# Shaping an antibody against a glutaredoxin

A phenylalanine sits on a surface loop of Sphingobacterium glutaredoxin, followed closely by acidic residues, with a lysine and an arginine farther along the chain. This patch is the target of an antibody Fv.

Target sequence: MARIIKFEKNDCVPCDQVSAYLDNKGISYERVNPFDEPELAVKFKVRTVPTVIVLNGEEIQHRIIGFKPQELEEAIAQ

Starting antibody: VH: EVQLQQSGPELVKPGASVKISCKASGYTFTGHHMNWVKQSHGKNLEWIGLINPGNGKTRYNQKFKGKATLTVDKSSRTAYMELLSLTSEDSAVYYCARYGKDSGEMDVWGAGTTVTVSS VL: DIQMTQTTSSLSASLGDRVTISCRASQDIEGYIHWYQQKPDGTVNLLIFYADELHSGVPSRFSGSGSGTDYSLTISNLEQEDIATYFCQQMFRSPWTFGGGTKLEIK

Here is the predicted structure of the unmutated complex.
């Protein structure tokens, strides 16, 4: 059971590109603003947006920094 | 071109309140959280809190809960801080500072607003 | 709260020198540290974020380093405009706390 967290903010073109990619693929994901939720940002070692974290249970399976369609495709295919 | 224009100096009496402003220009106001920082005696910096200008959500340093209230007016692109029940310990320079596009750095600061509490 | 300690409160150096300003955290902050410059007129500028990333427009003579609890800001080839007070700030755990500052003077 994969949990997908997208760290994002307003006024962020690559954040919008990641959302468009995931939405087009029909993927469910949680949206987190790291400035609103700094404890989560530190927990997952997120320093920039967009960052997509794919979890299996509590284990990080993928960390995708920026808009990287090939990395996103690989993460979703699992 | 990104600028934070703070309101001018305030001379206030103990027990009063004061509201200082920070007008933003040159960027999308709702895209960057606004922080407030206190500088005492020209040296010690303390983070007061922050506000998300998109939705008004705030986060405070516990030390300043009940002392400071943060608000925004999106139409005028202005952040406000109100300081309540002023004492001489509140005499300081107060800065607004926005977050940059990456987490956690305060990349643009206002020039500061001096608040002097005197009897 | 995480305490940030800048043991050196004042530093005097000559033009062209390399100076290093230290900052120690009371616990591991995993590189969640930023450096600010406050000019004598009160103007505050971001220099370095996340320990070692240079902010846009900051001269390359500024650099940051460190890990765990020990971090430093280095200014190579010191210039007159570098007269300022330098502050570190952690963003690992709220509340975000600052070091006490290191005032740099040119002799």

Every structure and outcome here comes from computation, with no binding measured. Numbering runs sequentially along each chain rather than by an antibody convention. Each variant is compared with the parent, the best design up to that point.

## The heavy chain around target Phe35

What happens with heavy-chain R59F and Y99L together? The variant ranks far worse. In the parent, Arg59 of CDR-H2 hydrogen-bonds to the backbone of target Asp36, lies against Pro38 and forms a salt bridge with Glu39, while Tyr99 of CDR-H3 rests on target Phe35. The variant has no reliable pose. Losing either the charge or the tyrosine ring could be responsible.

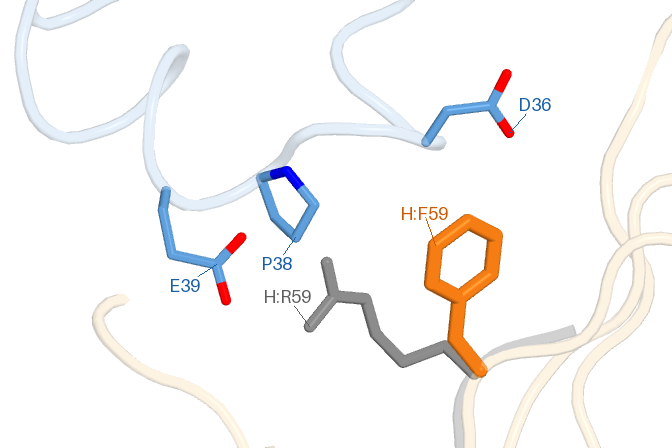
Heavy-chain R59F, laid onto the parent's pose beside target Asp36, Pro38 and Glu39, with the old side chain gray, the new one orange and target residues blue. These views use one predicted model apiece and draw its polar contacts as dashes; the discussion ignores those that don't recur across predictions.

How do heavy-chain H33R and S103M fare? The calculation strongly disfavors them. His33 of CDR-H1 stacks against target Phe35 and hydrogen-bonds to Asp36, whereas Ser103 of CDR-H3 only grazes target Phe35 and Arg47. Both replacements are longer and may crowd the interface, but the pose is too uncertain to tell.

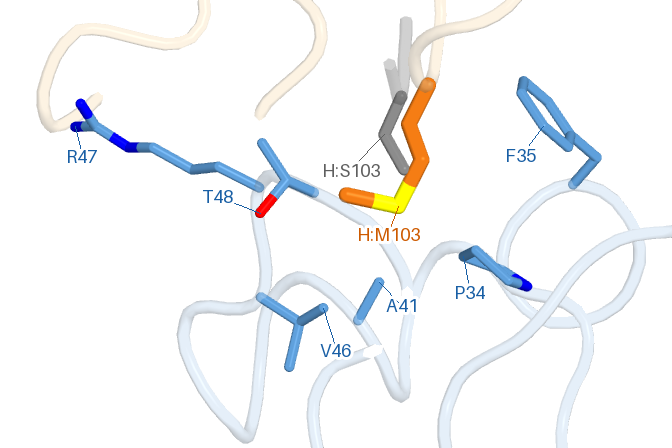
Heavy-chain S103M among target residues including Phe35, Val46 and Arg47.

## The flanks at target Val42 and Asp11

What does light-chain F92R do in CDR-L3? It ranks worse. Phe92 covers target Val42, and with arginine the antibody cannot be placed confidently. A flexible, charged side chain is probably a poor partner for valine's nonpolar surface.

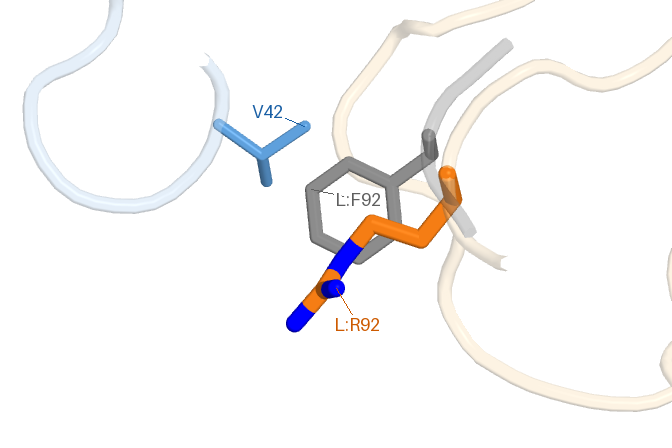
Light-chain F92R beside target Val42.

And heavy-chain G31D, in CDR-H1? It is predicted to weaken binding. Gly31 hydrogen-bonds through its backbone to target Lys9. Aspartate loses that bond and presses against target Asp11, bringing like charges together. Heavy-chain Thr28 also leaves Asp11, and a new backbone hydrogen bond from heavy-chain Asp102 to target Thr48 evidently does not compensate.

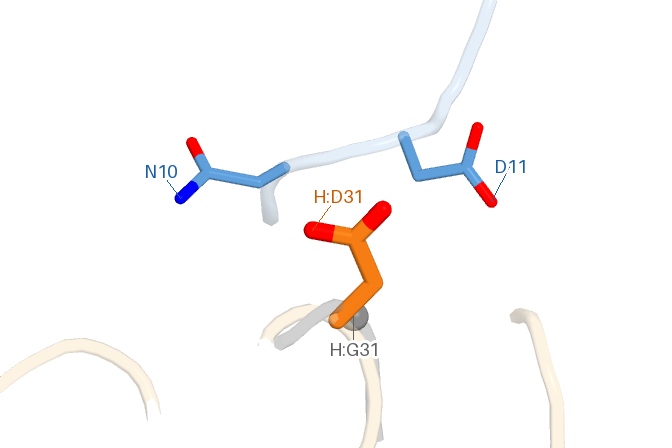
Heavy-chain G31D near target Asn10 and Asp11.

How does light-chain F92Y compare? It ranks better and becomes the parent. Tyrosine covers target Val42 as phenylalanine does, keeping a ring where the nonpolar contact seems to suit one. The contacts do not reveal why the added hydroxyl helps.

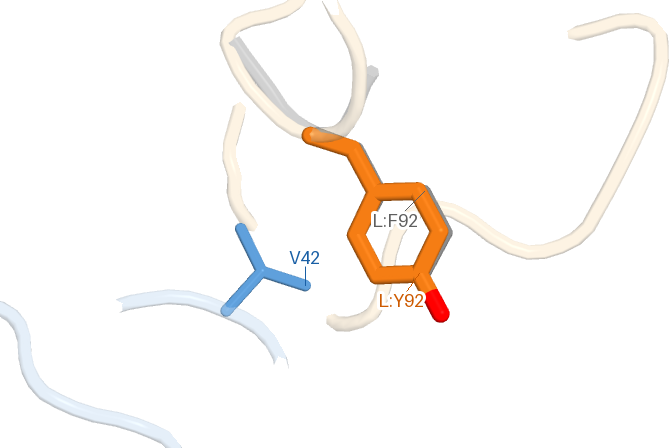
Light-chain F92Y beside target Val42.

## The loops facing target Asp36, Arg47 and their neighbors

What if heavy-chain H33R is paired with S103Y? Predicted binding is much weaker. No dependable pose emerges to show what replaces the contacts of His33 with target Phe35 and Asp36. Arg33 is common to this variant and the earlier pair, which makes it a suspect, but both also enlarge heavy-chain Ser103.

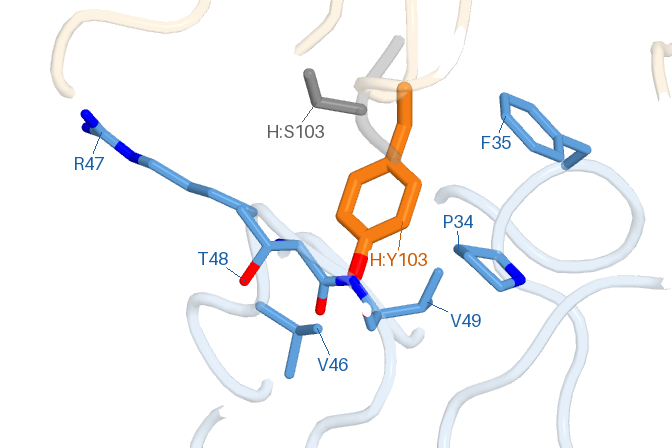
Heavy-chain S103Y among target residues including Phe35, Arg47 and Val49.

What comes of heavy-chain N52Q and N55G in CDR-H2? The variant ranks far worse. Asn52 hydrogen-bonds to target Asp36, but the longer glutamine merely brushes Asp36 and Asn10. Gly55 gives up a faint contact with Asp36. Heavy-chain Thr30 also loses its backbone bond to target Asn10, and heavy-chain Lys57 its salt bridge with target Glu37. The amide's reach may matter, though the glycine could also unsettle the loop.

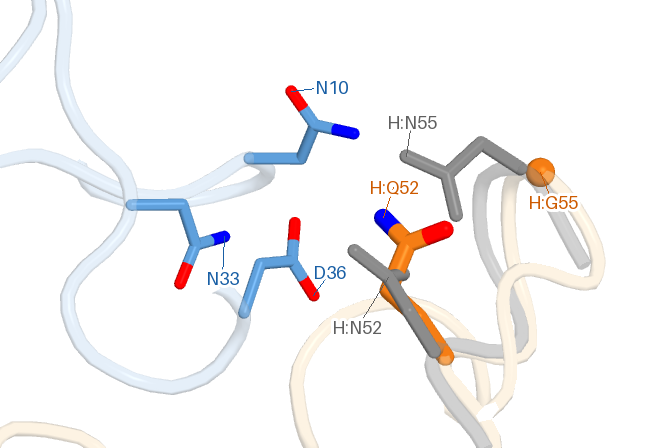
Heavy-chain N52Q and N55G near target Asn10, Asn33 and Asp36.

How is light-chain Y32L received in CDR-L1? It is heavily disfavored by the calculation. Tyr32 lies against target Val42 and Arg47 and hydrogen-bonds to the backbone of Val46. With leucine, the pose becomes uncertain. Hydrophobicity alone seems insufficient here, perhaps because a broad ring can meet both the valine and the arginine.

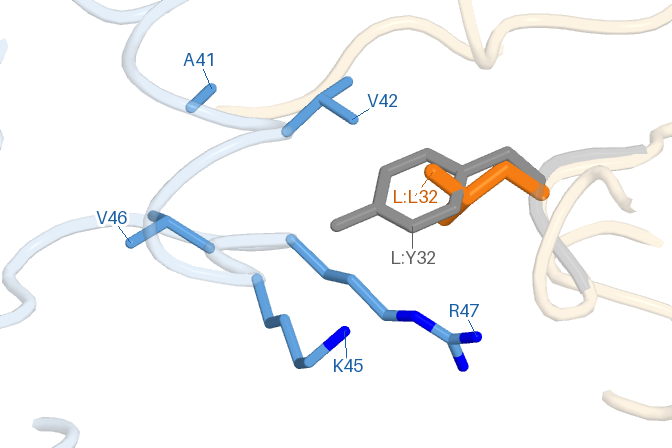
Light-chain Y32L, laid onto the parent's pose near target Val42, Val46 and Arg47.

What about heavy-chain G31S? This variant ranks worse. Serine gains a hydrogen bond to target Asp11 but gives up the backbone bond to Lys9. Heavy-chain Thr28, Arg59 and Asp102 also lose contacts with target Asp11, Asp36 and Val49, respectively. Since neutral serine and charged aspartate both fall short, the position probably benefits from glycine's small size or backbone freedom.

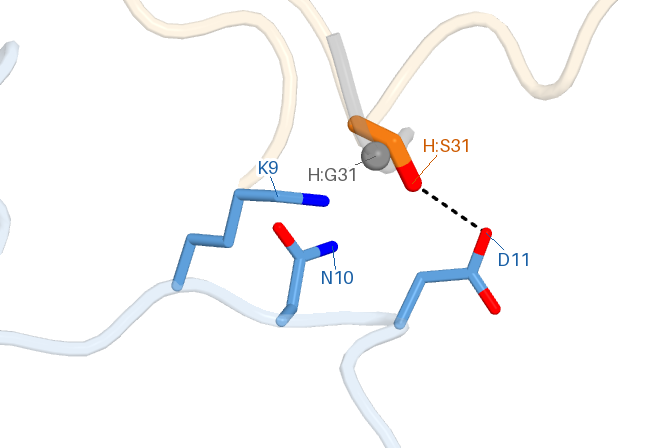
Heavy-chain G31S near target Lys9, Asn10 and Asp11.

Where do light-chain G31W and Y50Q leave the design? They are predicted to weaken binding greatly. Tyr50 of CDR-L2 lies along target Arg47 and hydrogen-bonds to its backbone, while Gly31 of CDR-L1 hardly reaches that arginine. The variant yields no trustworthy pose, so the lost ring and the added bulk remain equally plausible causes.

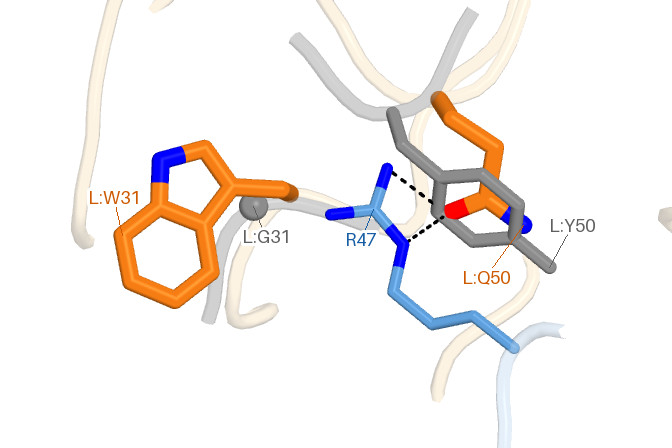
Light-chain Y50Q and G31W around target Arg47.

What does heavy-chain H33I do on its own? It ranks far worse, and its placement is unresolved. Isoleucine could in principle touch target Phe35, but it has no polar group for Asp36. This single mutation shows that replacing His33 can be costly with heavy-chain Ser103 untouched.

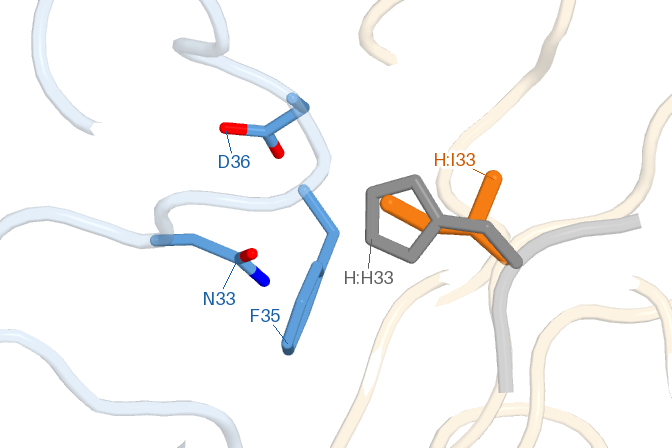
Heavy-chain H33I near target Asn33, Phe35 and Asp36.

And heavy-chain H33V? The calculation strongly disfavors it too, again without a clear pose. Valine is smaller, so excess bulk is unlikely to be the whole explanation. All the replacements suggest that histidine suits this spot by combining a compact ring for target Phe35 with a hydrogen-bonding nitrogen for Asp36.

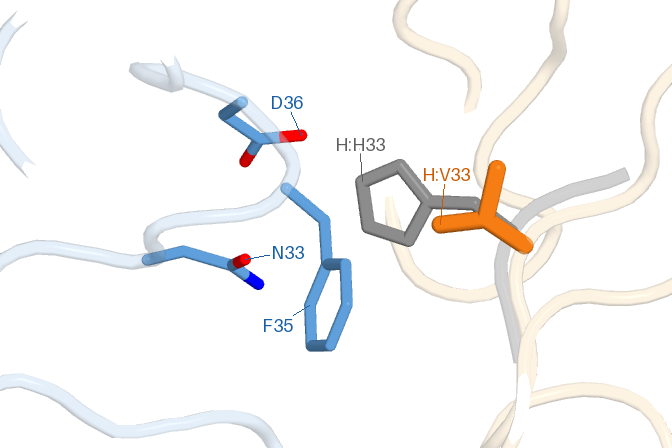
Heavy-chain H33V near target Asn33, Phe35 and Asp36.

## CDR-H3 and the neighboring light chain

What is the effect of heavy-chain D102N in CDR-H3? It is predicted to strengthen binding greatly, and it is carried forward. Asparagine keeps the backbone-to-backbone hydrogen bond with target Val49, though the backbone bond to Thr48 drops out. Heavy-chain His33 gains a bond to the backbone of target Phe35, while heavy-chain Lys57 loses its salt bridge with target Glu37. These exchanges hardly explain so large a gain. A neutral amide may simply cost less to shield from water than a carboxylate.

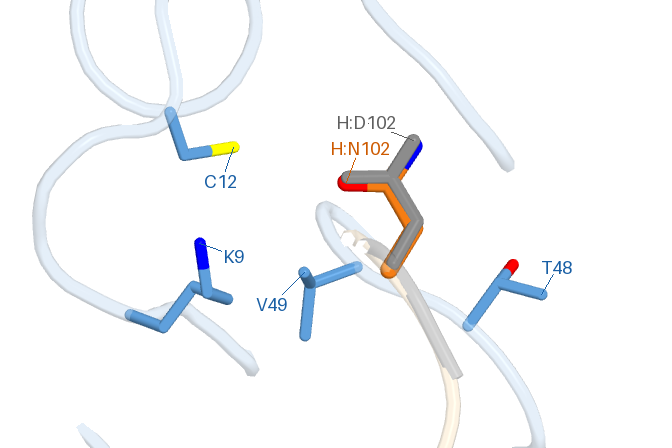
Heavy-chain D102N near target Lys9, Cys12, Thr48 and Val49.

How do light-chain Y32A and Y50R perform together? They rank far worse. Ala32 still touches target Val42 but no longer Arg47. Arg50 bonds to the backbone of target Val46 instead of Arg47, and sets its positive charge near that arginine. The antibody shifts: light-chain Glu53 gains a salt bridge with target Arg47 and light-chain Trp96 meets target Glu39, but heavy-chain Thr28 and Thr30 let go of target Asp11 and Asn10. Lost rings and charge repulsion may both contribute.

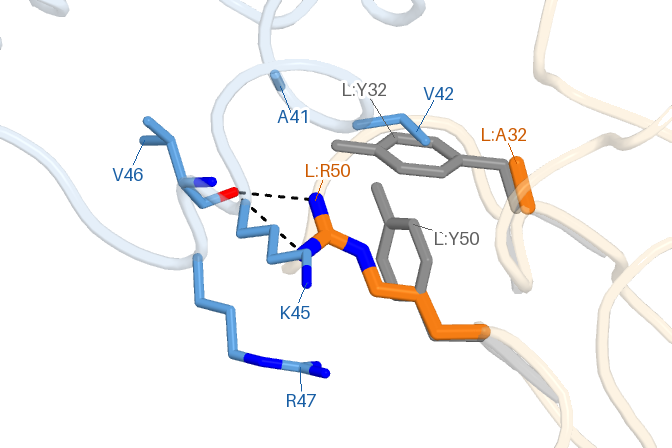
Light-chain Y50R and Y32A near target Val42, Val46 and Arg47, with the parent laid onto the new pose.

What changes with heavy-chain K101H? The ranking is about level, so the parent stays. Histidine retains the backbone hydrogen bond to target Lys9, touches Asp11 and bonds to its backbone. Heavy-chain Lys57 also regains its salt bridge with target Glu37. Extra contacts need not improve a prediction, and the bond to Lys9 tolerates either side chain.

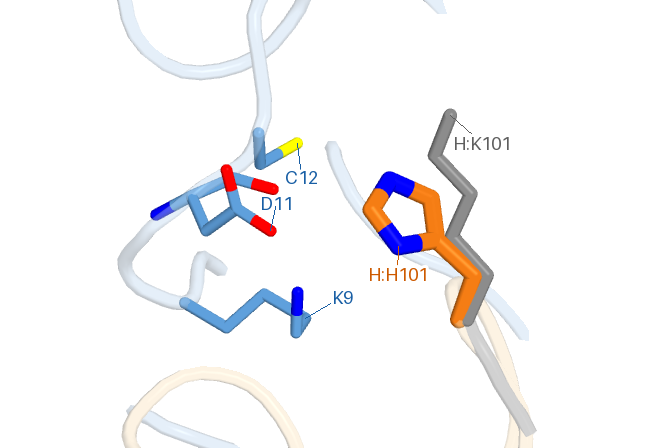
Heavy-chain K101H near target Lys9, Asp11 and Cys12.

How does heavy-chain G104Q rank? Worse than the parent. Glycine only skims target Phe35, whereas glutamine settles against it, and heavy-chain Asn102 now touches target Val49. However, heavy-chain His33 loses its bond to the Phe35 backbone, so filling this space may disturb a more useful interaction.

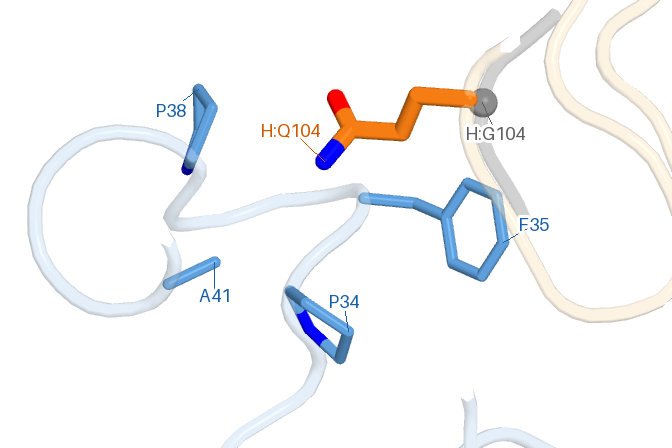
Heavy-chain G104Q near target Pro34, Phe35, Pro38 and Ala41.

## CDR-H2 and CDR-L1

What follows from heavy-chain G54D with light-chain Y32W? The pair is favored by the calculation and gives the new parent. Asp54 rests against target Asn10, where glycine has no lasting contact. Trp32 keeps tyrosine's contacts with target Val42 and Arg47 and extends over Ala41 and Val46. The broader ring plausibly suits this largely nonpolar patch, but neither mutation is tested alone.

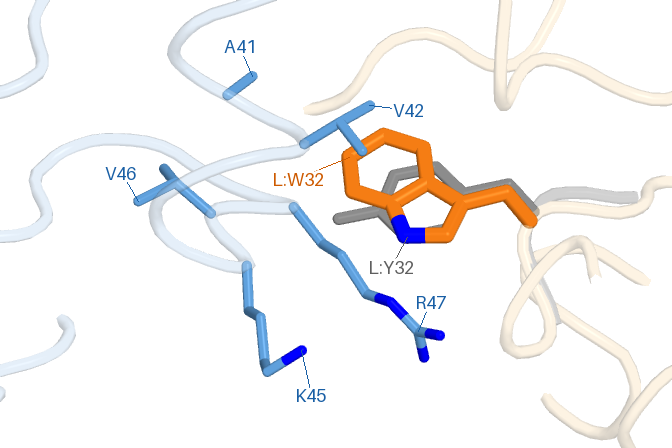
Light-chain Y32W among target Ala41, Val42, Lys45, Val46 and Arg47.

What about heavy-chain N55Y with light-chain W32V? The variant ranks far worse. Tyr55 loses asparagine's faint touch on target Asp36, and Val32 holds none of tryptophan's contacts. Hydrogen bonds from heavy-chain His33, heavy-chain Asn102 and light-chain Tyr50 to the target backbone also disappear. The result fits a need for a ring at light-chain position 32, although Tyr55 may share the responsibility.

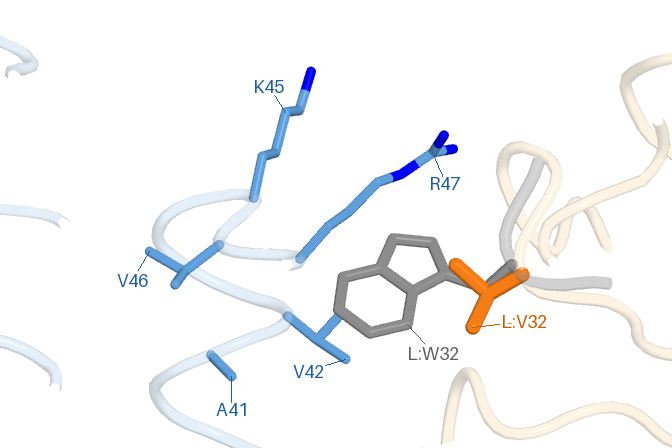
Light-chain W32V among target Ala41, Val42, Lys45, Val46 and Arg47.

## The whole interface

The best design carries heavy-chain G54D and D102N with light-chain Y32W and F92Y. It ranks far better than the starting antibody, and its interface is predicted with confidence.

Final antibody: VH: EVQLQQSGPELVKPGASVKISCKASGYTFTGHHMNWVKQSHGKNLEWIGLINPDNGKTRYNQKFKGKATLTVDKSSRTAYMELLSLTSEDSAVYYCARYGKNSGEMDVWGAGTTVTVSS VL: DIQMTQTTSSLSASLGDRVTISCRASQDIEGWIHWYQQKPDGTVNLLIFYADELHSGVPSRFSGSGSGTDYSLTISNLEQEDIATYFCQQMYRSPWTFGGGTKLEIK

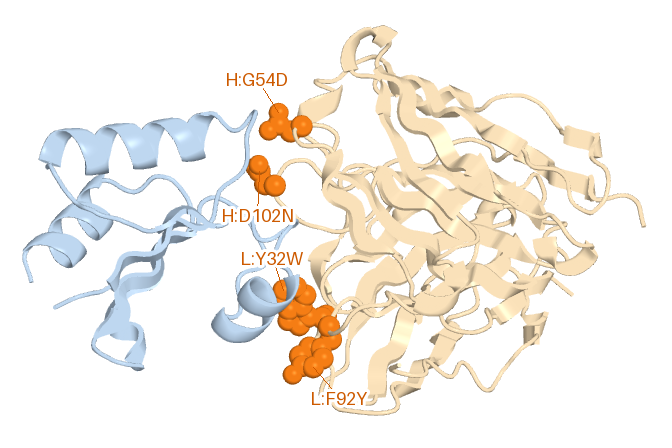
The final complex, with the target pale blue, the antibody pale orange and side chains that differ from the start as orange spheres.

Around target Phe35 and Asp36, the predictions favor heavy-chain His33, with its ring and polar nitrogen. They also support keeping heavy-chain Asn52, Tyr99 and Arg59, although these are changed only in paired mutations. Heavy-chain Lys57 and Arg59 supply positive charge for target Glu37 and Glu39.

Over target Val42 and Arg47, they favor aromatic side chains: tryptophan or tyrosine at light-chain position 32, and tyrosine at light-chain positions 50 and 92. Beside target Thr48 and Val49, neutral asparagine is strongly preferred to aspartate at heavy-chain position 102, and its backbone bonds to both in the final model. Glycine is favored at heavy-chain positions 31 and 104.

The calculations argue against trading these rings for aliphatic side chains, bringing like charges close to target Asp11 or Arg47, and gaining a side-chain contact at the expense of hydrogen bonds involving the backbone.